# Fitting a nanobody to an SseB family protein

How does a binder cover a surface where greasy side chains lie among charged and polar ones? Burying carbon is generally favorable, but a polar group stripped of water needs a new partner. That is the problem posed by a patch of strands and loops on our target, an SseB family protein from Miniimonas arenae. Every structure and outcome here is computed, and none is measured.

Target: MAEPRRATPLEVAIRRATQGRVPTEVAVWSLYVATVFVLTPMTESGAPAPEGVQPLVLHREGKPFLAAFTHPDRVHPQFGEGRAVASLPGSVLLGAGAPEVGVVVNPATDIGFELPAEGLMAFRAVVQGPPPEEEGAAG

Starting nanobody: EVQLQASGGGLVQAGGSLRLSCAASRSISSFYSMGWYRQAPGKQRELVASILSGGFTSYPDSVKGRFAISRDNAENTVYLQMNSLKPEDTAVYYCNTRLRSGREFWGQGTQVTVSS

Predicted starting complex, target first:
């Protein structure tokens, strides 16, 4: 039997948050600082498409989520057809997407983590801080 | 070992609707994913809907907004609701499941024919 891959720090944080051992925000911040993997369209040569990284979008109850994975071995082969695996910083993932789009990590697994669009928008506000009030227009 | 039974196909006029069913021989709540594929004569089989454990769905642009996949864990059945059908949707439709191990199982096809 092959030895299992060691859990990543992000996977540990997700598991602890799911178990109620740490607040959910710990998993979100762990995601923010991690490197994550996404599925993106590719050219016929197997390279990522020139439009840049476009993570796979999944829907649940009509709501869209950008899909991300903690490791390439979490990628389900069904989703890999016609797509390349690309890595990107979690901070980039959490800043991407339209306001109504959430994020789901490792969907359909026991180390899955979901951040609905409302929670993601709240997190973005914390990271960016309040808008500057002194941004004045010169008359 | 998983056995899948697809049903619900038939003849329908363009603009009409059909609902396909795929009954599984064991609990579908333990599957990683289930999906519907179709294959028209002379064409390669293509994915038209998928649903993951947890309820996440995905569709190609060709059917997005017209097809909806859903599941009923109590009946171990996955459905494909097909609305606004077009003649180009004519194909044999297959359901499929994939376990977390990567093992894949396929059902028998059910014919959908959309007349103009």
């Amino acid at each position: 039997m092959a030895e299992p891959r060691r859990a990543t720090p992000l996977e540990v944080a997700i598991r602890r948050a799911t178990q109620g051992r740490v607040p959910t925000e710990v998993a979100v911040w762990s995601l923010y600082v991690a490197t994550v993997f996404v599925l993106t369209p590719m050219t016929e040569s197997g390279a990522p498409a020139p439009e840049g990284v476009q993570p796979l979008v999944l829907h649940r109850e009509g709501k869209p989520f950008l899909a991300a994975f903690t490791h390439p071995d979490r990628v389900h082969p069904q989703f890999g057809e016609g797509r390349a695996v690309a890595s990107l910083p979690g901070s980039v993932l959490l800043g991407a997407g339209a306001p109504e789009v959430g994020v789901v990590v490792n969907p359909a697994t026991d180390i899955g983590f979901e951040l609905p669009a409302e929670g993601l928008m709240a997190f973005r506000a914390v990271v960016q801080g309040p808008p500057p009030e002194e941004e004045g227009a010169a008359g | 070992e998983v056995q899948l039974q697809a049903s619900g196909g038939g003849l329908v006029q363009a603009g009409g609707s059909l609902r396909l069913s795929c009954a599984a021989s064991r609990s579908i709540s333990s599957f990683y994913s289930m999906g519907w594929y179709r294959q028209a004569p002379g064409k390669q089989r293509e994915l038209v809907a998928s649903i993951l454990s947890g309820g996440f769905t995905s569709y190609p642009d060709s059917v997005k907004g017209r097809f909806a996949i859903s599941r009923d864990n109590a009946e171990n059945t996955v459905y494909l609701q097909m609305n606004s059908l077009k003649p180009e949707d004519t194909a044999v439709y297959y359901c499929n499941t994939r376990l977390r191990s990567g093992r894949e199982f396929w059902g028998q096809g059910t014919q959908v024919t959309v007349s103009s």

Numbering runs sequentially along each chain, without an antibody scheme. Substitutions are always in the binder, and each design is built on and compared with the template, the best design so far.

## The CDR1 and CDR2 loops

The starting nanobody cannot be placed reliably on the target, so its contacts are unknown. What is the verdict on Leu52 to Ile with Gly55 to His, both in CDR2?

Result: Detrimental, by prediction. The placement stays uncertain, leaving no contacts to explain why.

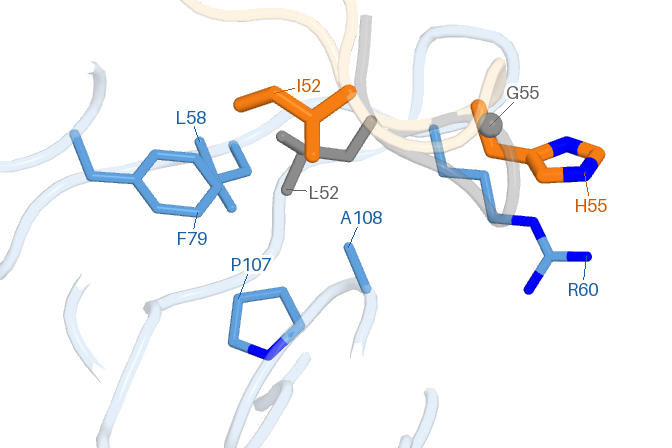
Leu52 to Ile and Gly55 to His, with old side chains gray, new ones orange, and target residues, including Arg60 and Phe79, blue. Dashes in these pictures mark polar contacts in a single prediction; the text counts only contacts that most of the models share.

Is the binder worse after Tyr32 to Leu in CDR1 and Leu52 to Phe, which remove a ring from one loop and add one to the other?

Result: Yes, it is predicted to bind worse. No dependable pose emerges, and neither substitution can be singled out.

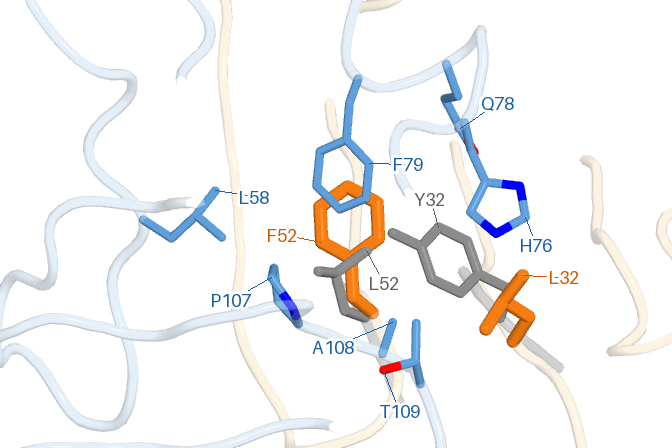
Tyr32 to Leu and Leu52 to Phe, with target His76, Phe79 and Ala108.

Would Tyr32 to Phe alone, which removes only a hydroxyl, give the target a stronger partner?

Result: No, a weaker one is expected. The hydroxyl may matter, but the complex is too uncertain to show how.

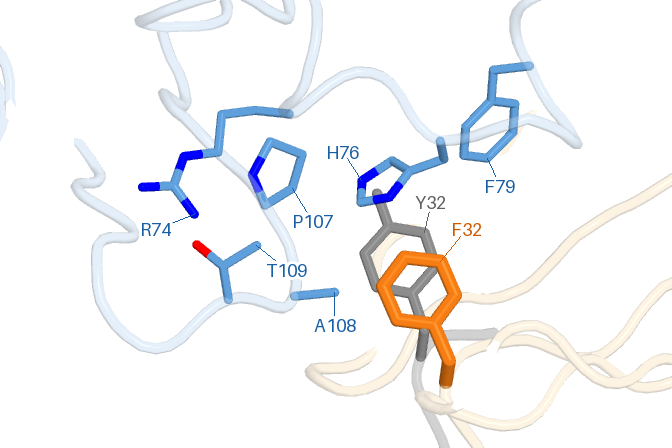
Tyr32 to Phe, with target His76 and Ala108.

What about Thr57 to Asn, which exchanges small polar side chains in CDR2?

Result: Neutral in the prediction, still without a settled pose. The start remains the template.

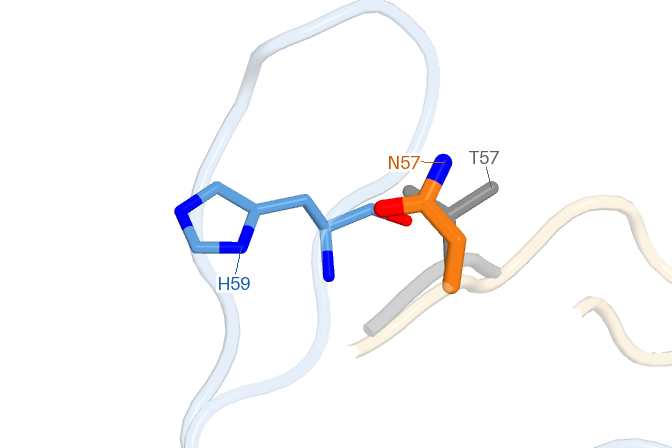
Thr57 to Asn, with target His59.

Does the binder suffer from Ser58 to Tyr, which moves a CDR2 hydroxyl to the tip of a ring?

Result: No, it is predicted to bind far better, and this becomes the template. A confident pose appears, with Tyr58 resting against target Leu56, Phe79 and Arg83 and hydrogen bonding to that arginine. Tyrosine probably reaches a greasy patch and its polar rim that serine cannot span.

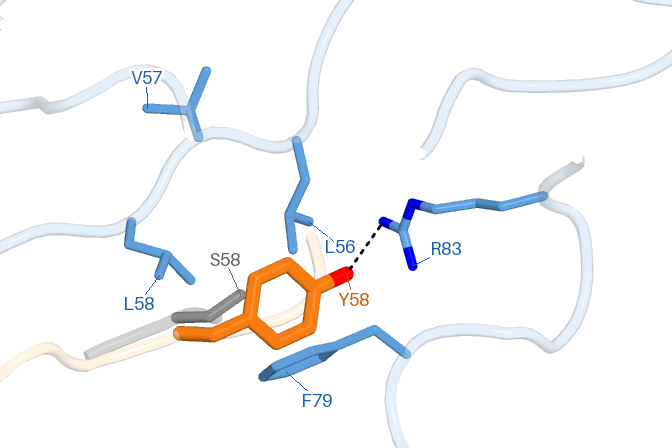
Ser58 to Tyr, with target Leu56, Phe79 and Arg83.

## Around target Gln78, Phe79 and Arg60

Binder Ser50 in CDR2 lies against target Phe79, binder Arg98 in CDR3 lies against target Pro77, and both hydrogen bond to target Gln78. Do Ser50 to Gly and Arg98 to Gln make a stronger partner?

Result: No, a weaker one, as modelled. Both new residues merely graze the target. Losing the hydrogen bonds is a plausible cause, though each substitution's share is unknown.

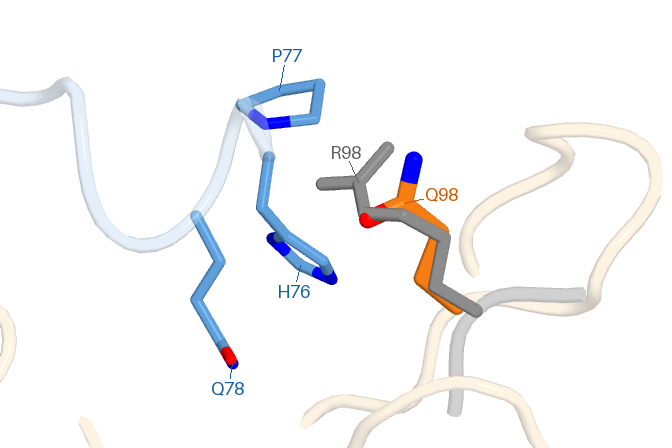
Arg98 to Gln, with target His76, Pro77 and Gln78.

Binder Gly55 only brushes target His59 and Arg60. How should we judge Gly55 to Asp?

Result: Computed as neutral, so the template stands. Aspartate makes the same glancing contact; a nearby arginine does not guarantee a salt bridge.

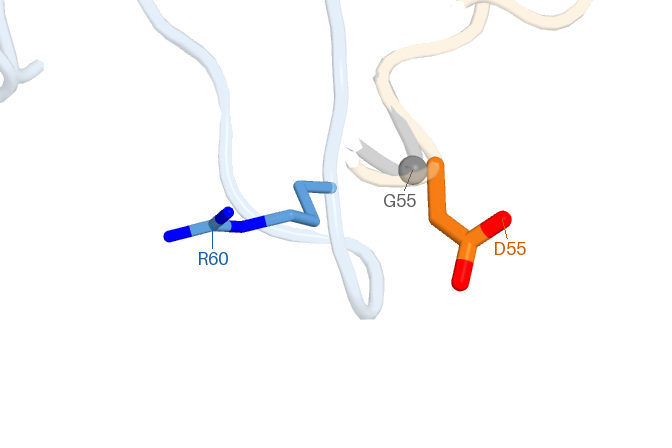
Gly55 to Asp, with target Arg60.

Binder Leu52 nestles against target Phe79, Pro107 and Ala108, while binder Tyr58 bonds to target Arg83. Is binding worse after Leu52 to Tyr with Tyr58 to Phe?

Result: Yes, predicted binding is far worse, and the pose becomes unreliable. Crowding at position 52, the missing hydroxyl at 58, or both could be responsible.

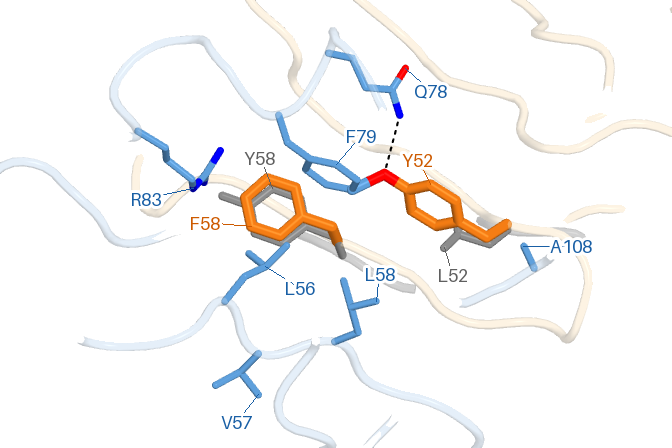
Leu52 to Tyr and Tyr58 to Phe, with target Phe79, Arg83 and Ala108.

In CDR2, Ser53 touches target Ala108, and Phe56 covers target Leu58, Arg60, Phe65 and Val104. Does the target gain a stronger partner from Ser53 to Val with Phe56 to Leu?

Result: No, an equivalent one is predicted, and neither substitution is kept. Valine still meets target Ala108, while leucine trades target Phe65 and Val104 for Pro107. Binder Ser50 and Leu52 slip off target Phe79 and Pro107, respectively. This region seems to tolerate some repacking.

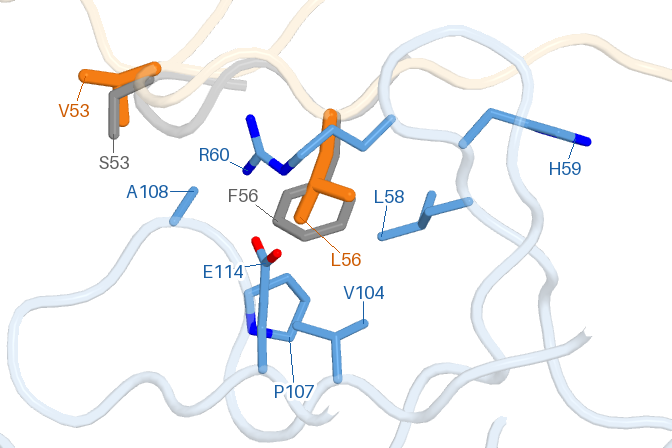
Ser53 to Val and Phe56 to Leu, with target Leu58, Arg60, Pro107 and Ala108.

Recall that binder Arg98 touches target Pro77 and bonds to target Gln78. Your verdict on Arg98 to Lys, which keeps the charge?

Result: Predicted to be detrimental. Lysine retains the proline contact but loses the hydrogen bond, suggesting that positive charge alone is not enough.

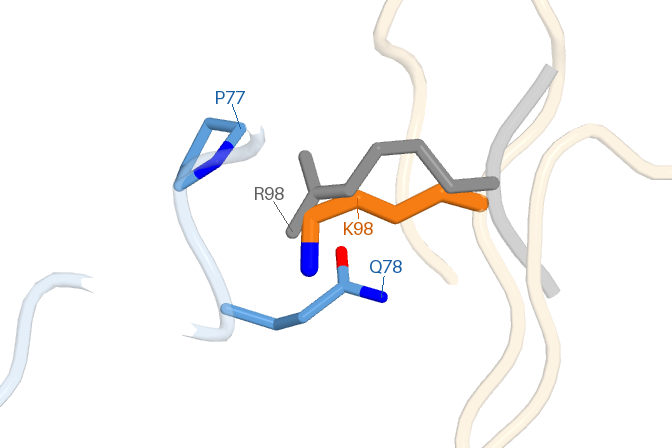
Arg98 to Lys, with target Pro77 and Gln78.

Ser30 in CDR1 has no lasting contact, and binder Gly55 skims target His59 and Arg60. Do Ser30 to Asn and Gly55 to Asn leave a worse binder?

Result: No, it is expected to bind better, and both enter the template. Asn55 settles against target Arg60 while Asn30 stays unengaged. Binder Leu47 and Ser50 lose their packing with target Phe79, as does binder Arg98 with target Pro77. The arginine contact may explain the gain, but neither substitution is tested alone.

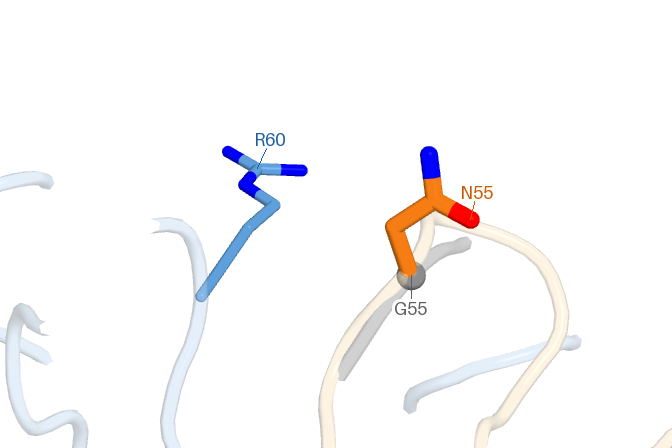
Gly55 to Asn, with target Arg60.

With binder Asn55 now against target Arg60, would Asn55 to Phe provide a stronger partner?

Result: No, a far weaker one by prediction, with no trustworthy pose. Rings can stack on arginine, but this turn may lack room for one, or need a backbone shape that glycine, aspartate and asparagine adopt more easily.

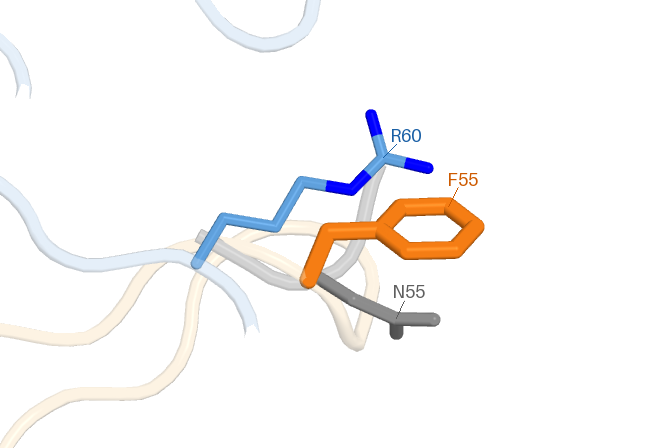
Asn55 to Phe, with target Arg60.

Binder Asn55 meets target Arg60, and binder Tyr58 currently touches target Leu56, Leu58, Phe79 and Arg83. How do Asn55 to Leu and Tyr58 to Glu fare?

Result: Severely detrimental in the prediction, and the binder can no longer be placed. Putting a charge on a greasy patch is probably costly, and leucine may also disturb the turn.

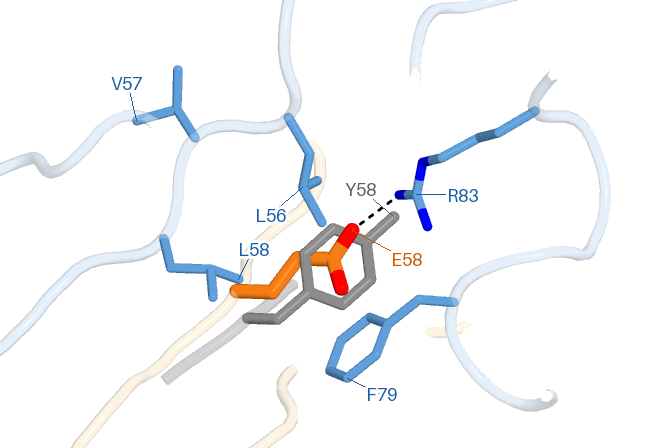
Tyr58 to Glu, with target Leu56, Leu58, Phe79 and Arg83.

## Around target His76 and its neighbors

Ser33 in CDR1 hydrogen bonds to target Gln78. Is the binder worse after Ser33 to Pro?

Result: Yes, modelled binding is far worse. Proline touches target His76, but the hydrogen bond is gone, and binder Tyr32 leaves target His76 and Ala108. Proline's rigid backbone likely reshapes the loop.

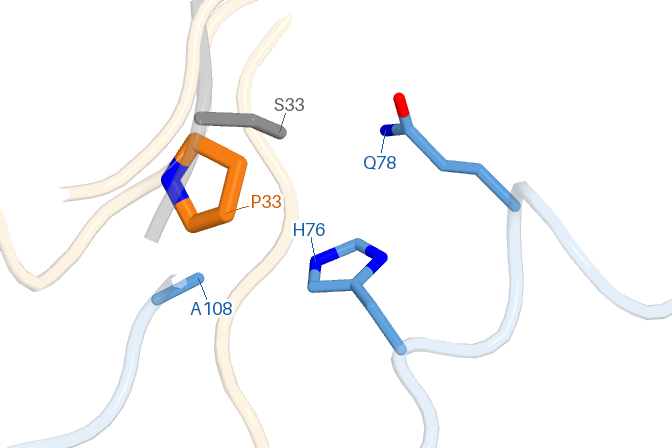
Ser33 to Pro, with target His76, Gln78 and Ala108.

Take that serine again, along with binder Asn55 on target Arg60. Could Ser33 to Tyr with Asn55 to Glu make a stronger partner?

Result: No, a far weaker one is computed. With the pose now uncertain, contacts offer no explanation, although either larger side chain might fit poorly.

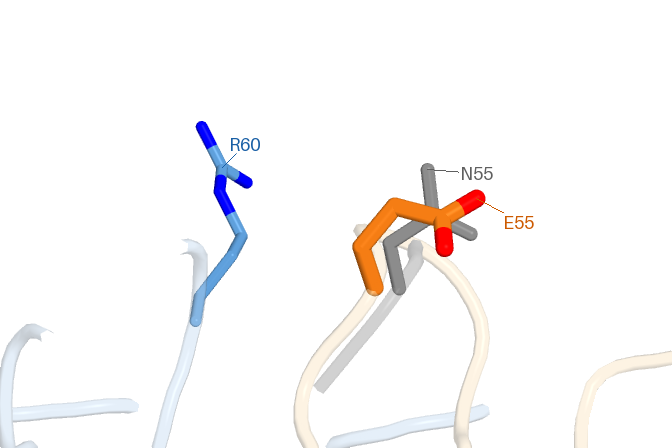
Asn55 to Glu, with target Arg60.

Phe31 in CDR1 makes no persistent contact, and binder Arg98 now rests on target His76. What is the verdict on Phe31 to Val with Arg98 to Tyr?

Result: Beneficial, as predicted, and both join the template. Val31 remains unengaged, while Tyr98 lies against target His76 and Gln78. In the binder's framework, Tyr37 gains a hydrogen bond to target Gln78, and Leu47 meets target Gln78 and Phe79. Binder Tyr58 loses touch with target Leu58. A broad, flat group at 98, which arginine also offers, may suit this loop better than lysine or glutamine, though valine could contribute to the gain.

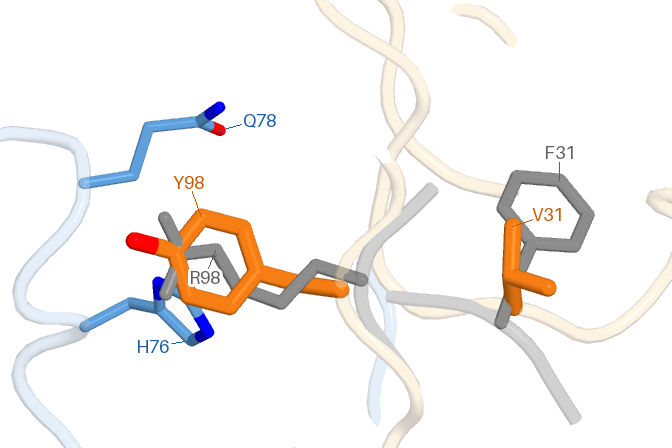
Phe31 to Val and Arg98 to Tyr, with target His76 and Gln78.

Binder Tyr32 spans target His76 and Ala108, and binder Tyr58 sits on target Leu56, Phe79 and Arg83. Is binding worse after Tyr32 to Glu with Tyr58 to Trp?

Result: Yes, it is predicted to be worse. Glutamate hydrogen bonds to target His76 but gives up Ala108, and tryptophan covers target Leu58 and Phe79 but gives up Leu56 and Arg83. Binder Tyr98 picks up target Pro77, while binder Tyr37 loses its bond to target Gln78. The losses apparently outweigh the gains.

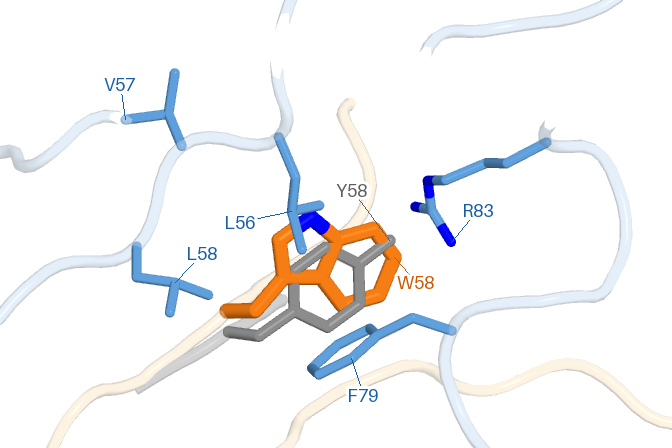
Tyr58 to Trp, with target Leu56, Leu58, Phe79 and Arg83.

## The whole interface

The best design carries Ser30 to Asn, Phe31 to Val, Gly55 to Asn, Ser58 to Tyr and Arg98 to Tyr. It has a confidently modelled interface and is predicted to bind far better than the start.

Final nanobody: EVQLQASGGGLVQAGGSLRLSCAASRSISNVYSMGWYRQAPGKQRELVASILSGNFTYYPDSVKGRFAISRDNAENTVYLQMNSLKPEDTAVYYCNTYLRSGREFWGQGTQVTVSS

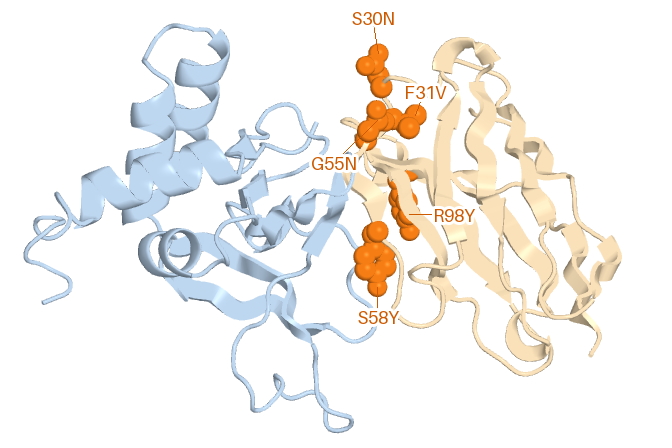
The final complex, with the target pale blue, the binder pale orange, and side chains that differ from the start as orange spheres.

So what does this target want? Most clearly, the predictions favor tyrosine at binder position 58, offering a ring to target Leu56 and Phe79 and a hydrogen bond to target Arg83. Nearby they favor leucine at 52, a compact residue such as asparagine at 55, and a hydrophobic side chain at 56. Binder Gly54 and Thr57 add backbone hydrogen bonds to target Arg60 and His59, respectively.

Around target Gln78, the favored design supplies hydrogen bonds from binder Ser33, Tyr37 and Ser50, with packing from binder Leu47. Against target His76 it sets tyrosines at binder positions 32 and 98.

The predictions argue against proline at binder position 33, phenylalanine at 55 and lysine at 98. Less certainly, since those substitutions come in pairs, they also discourage enlarging Leu52 or replacing Tyr58. They give no support to adding an acid simply because a target arginine is close.